A proline in a surface loop, ringed by aromatic side chains from the starting nanobody, was the landmark of this site on an Actinomycetes serine protease. All the structures below were computed, and every gain, loss or tie was a prediction rather than a measurement.

Target sequence: MNEARKQAGLVSLRTDEQLRTAARRHSVDMAERGYCAHESPDGVTPGQRMRAAGHPRPGGENVATGQGSPHAVMSAWMRSPGHRANILHPDFRTIGVGVDLGRGGPWWTQNFGY

Starting nanobody: QVQLQQSGGGLVQAGGSLRLSCAASGRTSDIVYTGWFRQAPGKEREFVGGIWWSSGSTTYADSVRGRFTISRDDAKATVYLQMNSLKPEDTAVYYCATEARSVDGGVTEHKRIWGQGTQVTVSS

Predicted starting complex, target first:
Amino acid sequence: MNEARKQAGLVSLRTDEQLRTAARRHSVDMAERGYCAHESPDGVTPGQRMRAAGHPRPGGENVATGQGSPHAVMSAWMRSPGHRANILHPDFRTIGVGVDLGRGGPWWTQNFGY
Amino acid sequence: QVQLQQSGGGLVQAGGSLRLSCAASGRTSDIVYTGWFRQAPGKEREFVGGIWWSSGSTTYADSVRGRFTISRDDAKATVYLQMNSLKPEDTAVYYCATEARSVDGGVTEHKRIWGQGTQVTVSS
Repeated sequence: MNEARKQAGLVSLRTDEQLRTAARRHSVDMAERGYCAHESPDGVTPGQRMRAAGHPRPGGENVATGQGSPHAVMSAWMRSPGHRANILHPDFRTIGVGVDLGRGGPWWTQNFGY
Repeated sequence: QVQLQQSGGGLVQAGGSLRLSCAASGRTSDIVYTGWFRQAPGKEREFVGGIWWSSGSTTYADSVRGRFTISRDDAKATVYLQMNSLKPEDTAVYYCATEARSVDGGVTEHKRIWGQGTQVTVSS
């Protein structure tokens, strides 16, 4: 992920444990309930999850299901303009990644913060 | 690709019942989940309950447990919210929201589509 930002002339993102916690929790929930979306079925948003994990400035989120490796999911996100915009967002400073290998997976979440 | 039409609602006395409908049209085979939400004046929208289309499994918010029931008519692609033992606190605009599969750039996500909203007013 930071290699794509370096190639675009952007600062590298710092791994944030609070964002990683939020991302892991979301991937687990997507796997357990069988959905792939930013809002959970009961309406919880990415910003709510990131703040609940303690991160003060939530930025954005990418999700995916089915890609078998980090390289595969990064390639898919970079082919998608909306997902690519988060990866290359010039104002983001932090990132957390979560994956769950449950049924229908893998279930991927990237959380971005300022 | 998926359109939602809500019906039902209106004015009812406390203790009464209403049934709301959320009819889906278009690419209904992509639907995975339908949820009901409500928003009272000056408050944030809250989850009421939902149903998974493949399994028929339902969930409910604590505030409506035992009083509200969600069901589905597969032939009509319609989800119902049966509201019994209504209280003045149930007064709100009720929305159905449907999660449907969408693919962009090889990434599959579920996108939420909202119904237009239906007013429910419970008088004391």

Numbering runs sequentially along each chain, with no antibody scheme. The proline was target Pro41, touched by binder Tyr33 (CDR1), Phe47 (framework) and Trp52 (CDR2). CDR3 ran alongside target Cys36 and reached a patch around target Ala76, Trp77 and His83. Each candidate was made from, and compared with, the best design so far, the baseline.

## Candidate 1: positions 99 and 102

E99Y+S102Y was expected to enhance affinity, and became the baseline. In CDR3, Glu99 had only grazed target Ala37, whereas Tyr99 packed against target Ala37, Ser40 and Pro41 and hydrogen-bonded to the backbone of Glu39 and Ser40. Binder Trp52 lost touch with target Gly34. Position 102 made no lasting contact either way, so Tyr99 was the likelier contributor, though it was not tested alone.

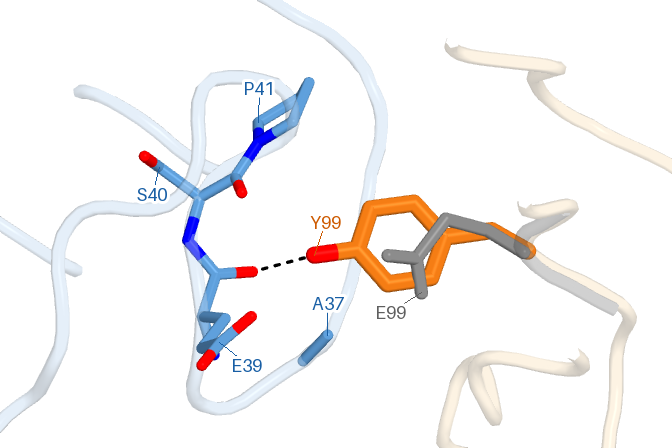
E99Y beside target Ala37, Glu39, Ser40 and Pro41, with the old side chain gray, the new one orange and target residues blue. Dashes in these pictures mark polar contacts in a single prediction; the text goes by what most predictions agree on, which may be fewer bonds.

## Candidate 2: positions 52 and 110

W52Y+H110G was predicted to be very damaging, leaving no reliable binding pose. Trp52 had covered target Arg33, Tyr35 and Pro41. His110, in CDR3, had packed against target Tyr35 and Cys36 and paired backbones with Cys36. A smaller ring or a more flexible backbone could each have been responsible.

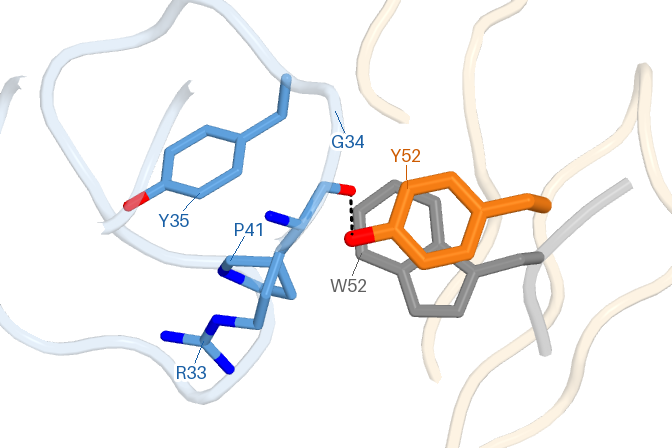
W52Y near target Arg33, Gly34, Tyr35 and Pro41.

## Candidate 3: positions 107 and 110

For V107I+H110S, the predicted effect was strongly negative, and the complex could not be placed with confidence. Val107 had sat against target Ala64, Ala76, Trp77 and His83. Isoleucine added only one carbon there and serine removed the ring at 110, but the contacts did not explain so large a drop.

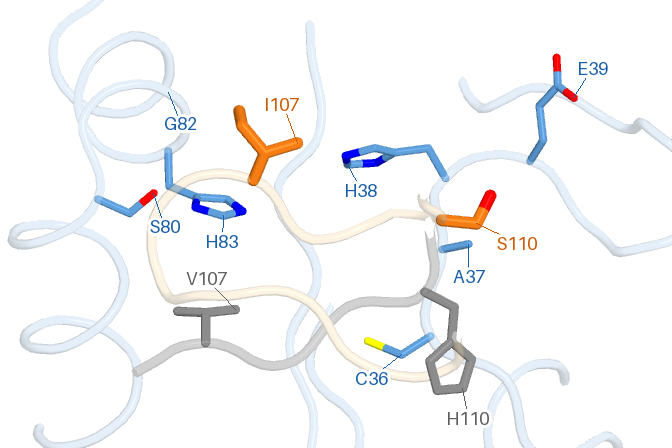
V107I+H110S overlaid on the earlier pose, with target Cys36, His38, Ser80 and His83.

## Candidate 4: positions 109 and 110

E109Y+H110A was expected to reduce affinity sharply. Glu109 had touched target Val63 and hydrogen-bonded to target His83, a bond its carboxylate could no longer supply once replaced. With no dependable pose, this loss could not be separated from the change to alanine next door.

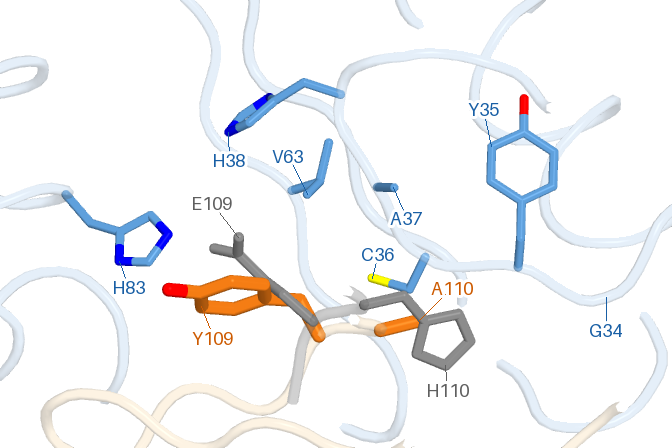
E109Y+H110A near target Tyr35, Cys36, Val63 and His83.

## Candidate 5: positions 106 and 107

G106I+V107D was predicted to be severely damaging and yielded no convincing complex. Gly106 had made a backbone hydrogen bond to target Gln67, and branched isoleucine may have strained the loop there. Aspartate put a charge where valine had met a largely nonpolar patch, which usually costs energy as water is stripped away.

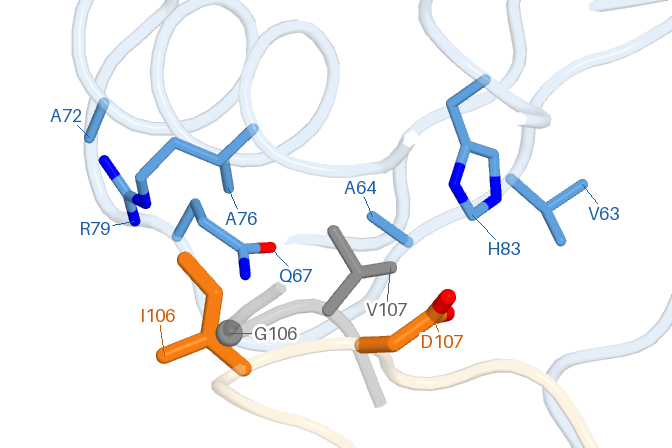
G106I+V107D overlaid on the earlier pose, near target Ala64, Gln67, Ala76 and His83.

## Candidate 6: positions 99 and 110

With Y99L+H110S, the predicted effect was positive, and both edits entered the baseline. Leu99 kept only the packing on target Pro41, Ser110 kept only the backbone pairing with target Cys36, and binder Val107 lost target Trp77. Shrinking contacts could not explain the gain. H110S had also been in candidate 3, so its effect evidently depended on the accompanying residues.

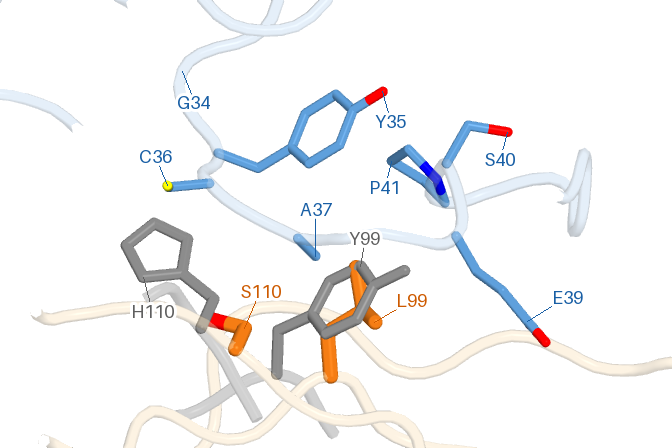
Y99L+H110S beside target Tyr35, Cys36, Ala37, Ser40 and Pro41.

## Candidate 7: positions 33 and 110

Y33H+S110H was predicted to be tolerated, with no real change, so the baseline stayed. His33 packed on target Pro41 as tyrosine had. His110 regained its packing on target Tyr35 and Cys36 and its extra hydrogen bond. Unless the edits offset each other, those side-chain contacts added little.

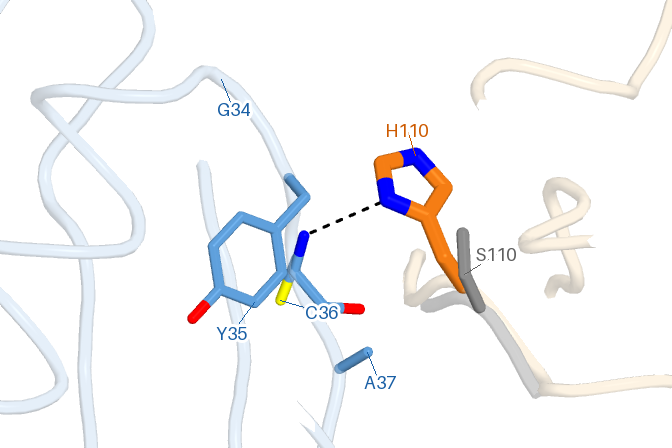
S110H next to target Gly34, Tyr35, Cys36 and Ala37.

## Candidate 8: positions 107 and 109

V107I+E109M was expected to enhance affinity and was carried forward. Ile107 kept target Ala64 and Ala76 and reached Trp77, while giving up His83. Met109 traded glutamate's hydrogen bond to target His83 and its contact with Cys36 for packing on His38 and His83, still touching Val63. Together they probably gave this surface a better nonpolar fit. The baseline now held both edits from candidate 3, but alongside Leu99 and Met109.

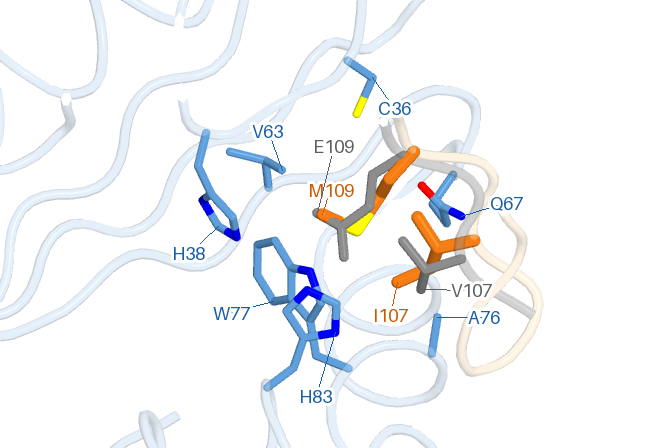
V107I+E109M among target His38, Val63, Ala76, Trp77 and His83.

## Candidate 9: positions 105 and 112

For G105Y+R112Y, the predicted effect was neutral, and neither edit was kept. Tyr105 packed on target Arg79, Ser80 and Pro81, where glycine had made only glancing contact, and binder Asp104 gained a hydrogen bond to target His83. Tyr112 packed on target Glu39 and Pro41 and kept the bond to the Pro41 backbone, but lost arginine's salt bridge to Glu39 and bond to Ser40. Gains and losses may have cancelled.

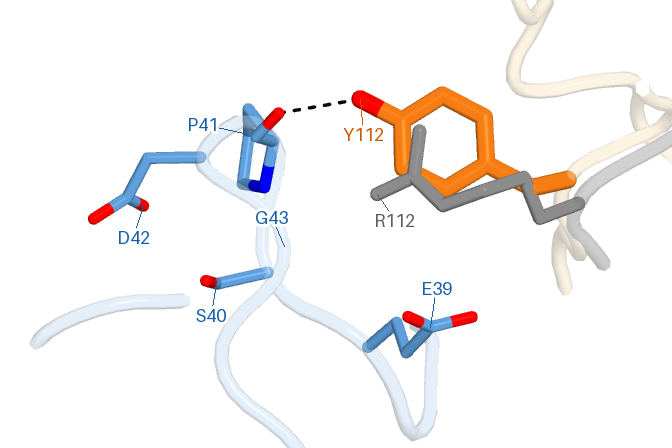
R112Y beside target Glu39, Ser40, Pro41 and Asp42.

## Candidate 10: positions 33 and 104

Y33W+D104Q was expected to reduce affinity greatly. Trp33 still lay on target Pro41, but Gln104 made no stable contact where aspartate had hydrogen-bonded to target Ser80. Binder Met109 also slipped off target His38. The lost bond was a plausible cause, although the bulkier ring at 33 could have contributed.

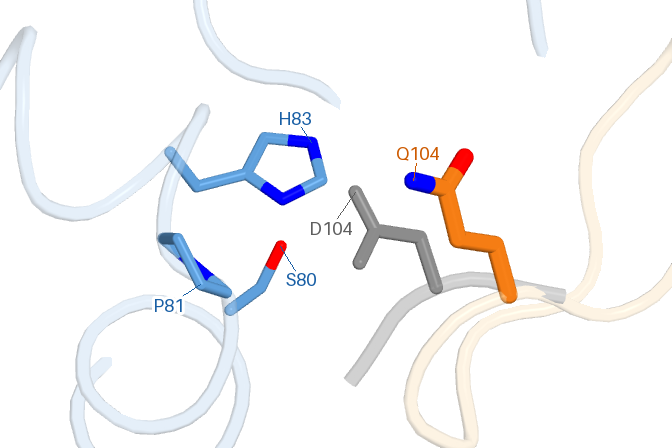
D104Q near target Ser80, Pro81 and His83.

## Candidate 11: positions 33 and 110

With Y33S+S110P, the predicted effect was strongly negative and no trustworthy pose emerged. Serine removed the ring that had rested on target Pro41. Proline lacks an amide hydrogen and restricts the backbone, so it may have disrupted the pairing between binder position 110 and target Cys36.

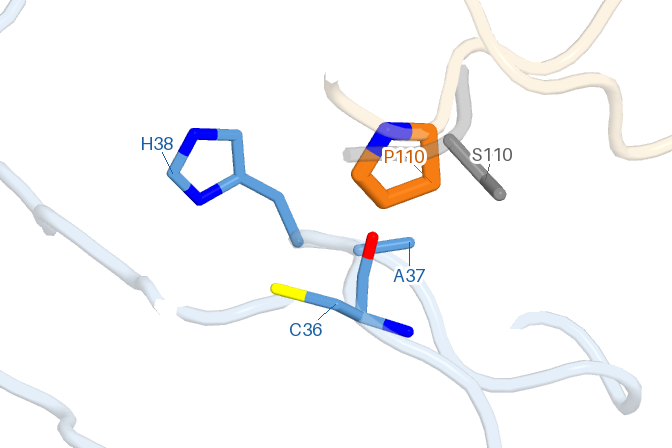
S110P overlaid on the earlier pose, beside target Cys36, Ala37 and His38.

## Candidate 12: positions 33 and 105

Y33G+G105I was predicted to be highly damaging, and the binding mode became uncertain. Glycine at 33 left no side chain to meet target Pro41. Position 105 had taken tyrosine in candidate 9, so bulk alone there seemed an unlikely cause, though isoleucine's branching near the backbone might have mattered.

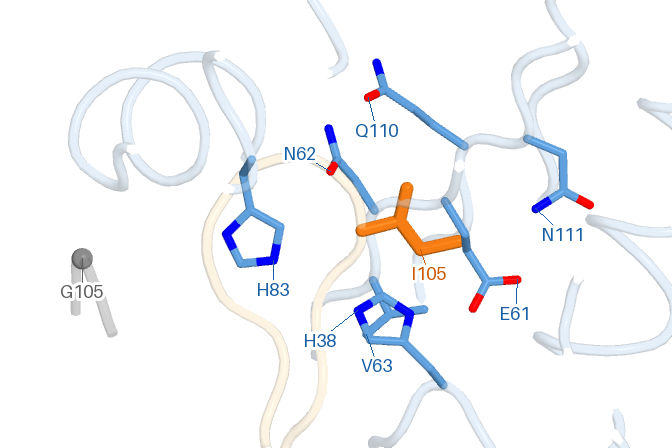
G105I overlaid on the earlier pose, with target His38, Glu61, Val63 and His83.

## Candidate 13: positions 99 and 107

L99Q+I107G was expected to reduce affinity steeply, with no credible pose. Polar glutamine replaced the leucine on target Pro41, and glycine removed the side chain covering target Ala64, Ala76 and Trp77. Two nonpolar contacts were presumably weakened at once.

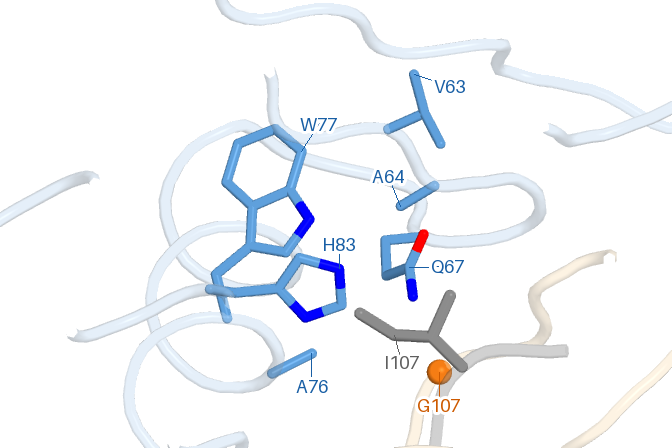
I107G facing target Ala64, Ala76, Trp77 and His83.

## Candidate 14: positions 33 and 99

For Y33W+L99S, the predicted effect was heavily negative, and the nanobody found no well-defined position. Both original residues had packed on target Pro41, and serine may have been too short to take over from leucine. Trp33 had now appeared in two large drops, though never alone.

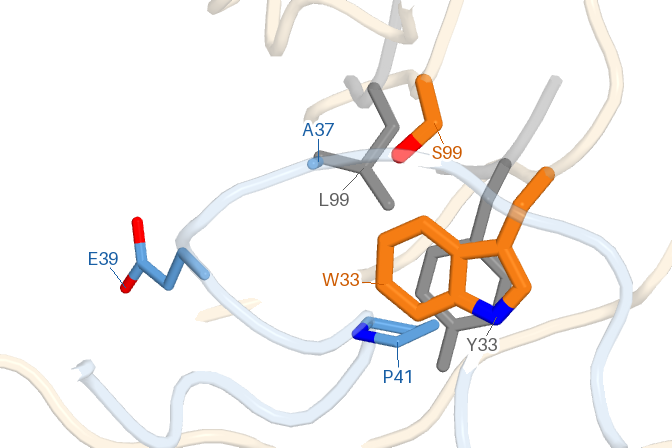
Y33W+L99S near target Ala37, Glu39 and Pro41.

## Candidate 15: positions 99 and 110

L99F+S110G was predicted to be very damaging and gave no reliable complex. Position 99, against target Pro41, had accommodated tyrosine earlier, which cast more suspicion on glycine. As in candidate 2, it may have loosened the binder backbone opposite target Cys36.

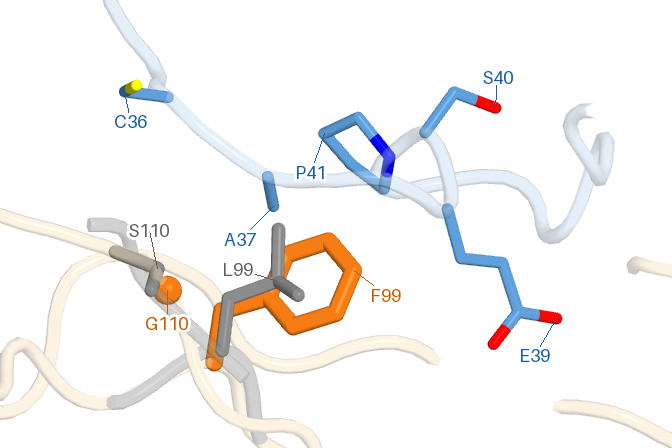
L99F+S110G beside target Cys36, Ala37, Ser40 and Pro41.

## Candidate 16: positions 107 and 110

I107F+S110W was expected to reduce affinity markedly. Phe107 added contacts with target Gln67 and His83, and Trp110 packed on target Tyr35 and Cys36 while keeping the backbone pairing. However, binder Asp104 lost target Ser80, and binder Met109 lost target His38 and His83. The larger rings may have pushed neighbouring parts of CDR3 out of place.

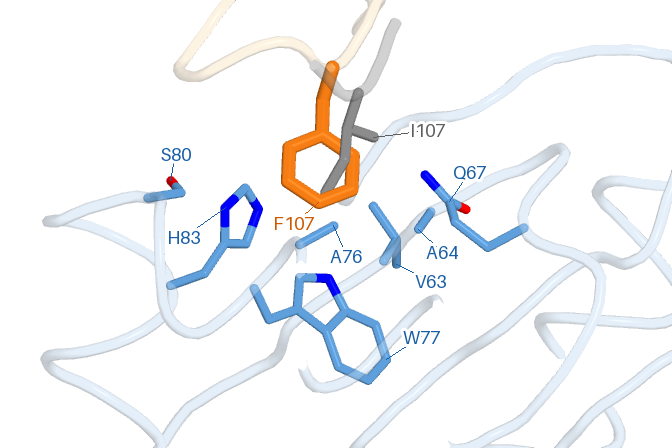
I107F among target Ala64, Gln67, Ala76, Trp77 and His83.

## What the predictions favored

The best design was candidate 8, carrying E99L+S102Y+V107I+E109M+H110S relative to the start. Its predicted affinity was far better than the starting nanobody's, and its interface was modelled with moderate confidence.

Final sequence: QVQLQQSGGGLVQAGGSLRLSCAASGRTSDIVYTGWFRQAPGKEREFVGGIWWSSGSTTYADSVRGRFTISRDDAKATVYLQMNSLKPEDTAVYYCATLARYVDGGITMSKRIWGQGTQVTVSS

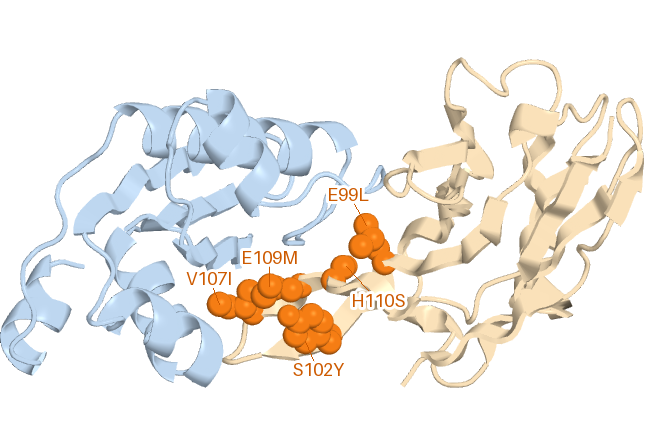
The final complex, with the target pale blue, the binder pale orange and side chains that differ from the start as orange spheres.

Around target Pro41, the predictions favored leucine at binder position 99, a modest ring such as tyrosine or histidine at 33, and the original Trp52. Framework Phe37 and Phe47 packed near target Asp42 but were never varied. The patch spanning target Val63, Ala76, Trp77 and His83 suited medium-sized nonpolar side chains, Ile107 and Met109.

Opposite target Cys36, backbone pairing seemed to matter more than side-chain packing, with serine or histidine serving at binder position 110. The best design also kept binder Asp104 bonded to target Ser80 and binder Arg112 paired with target Glu39, although the latter was replaced in a neutral candidate.

Since edits always came in pairs, the cautions are inferences. The predictions argued against tiny residues or tryptophan at binder position 33, glutamine or serine at 99, and glutamine at 104. They likewise disfavored aspartate, glycine or phenylalanine at 107, and glycine, alanine, proline or tryptophan at 110.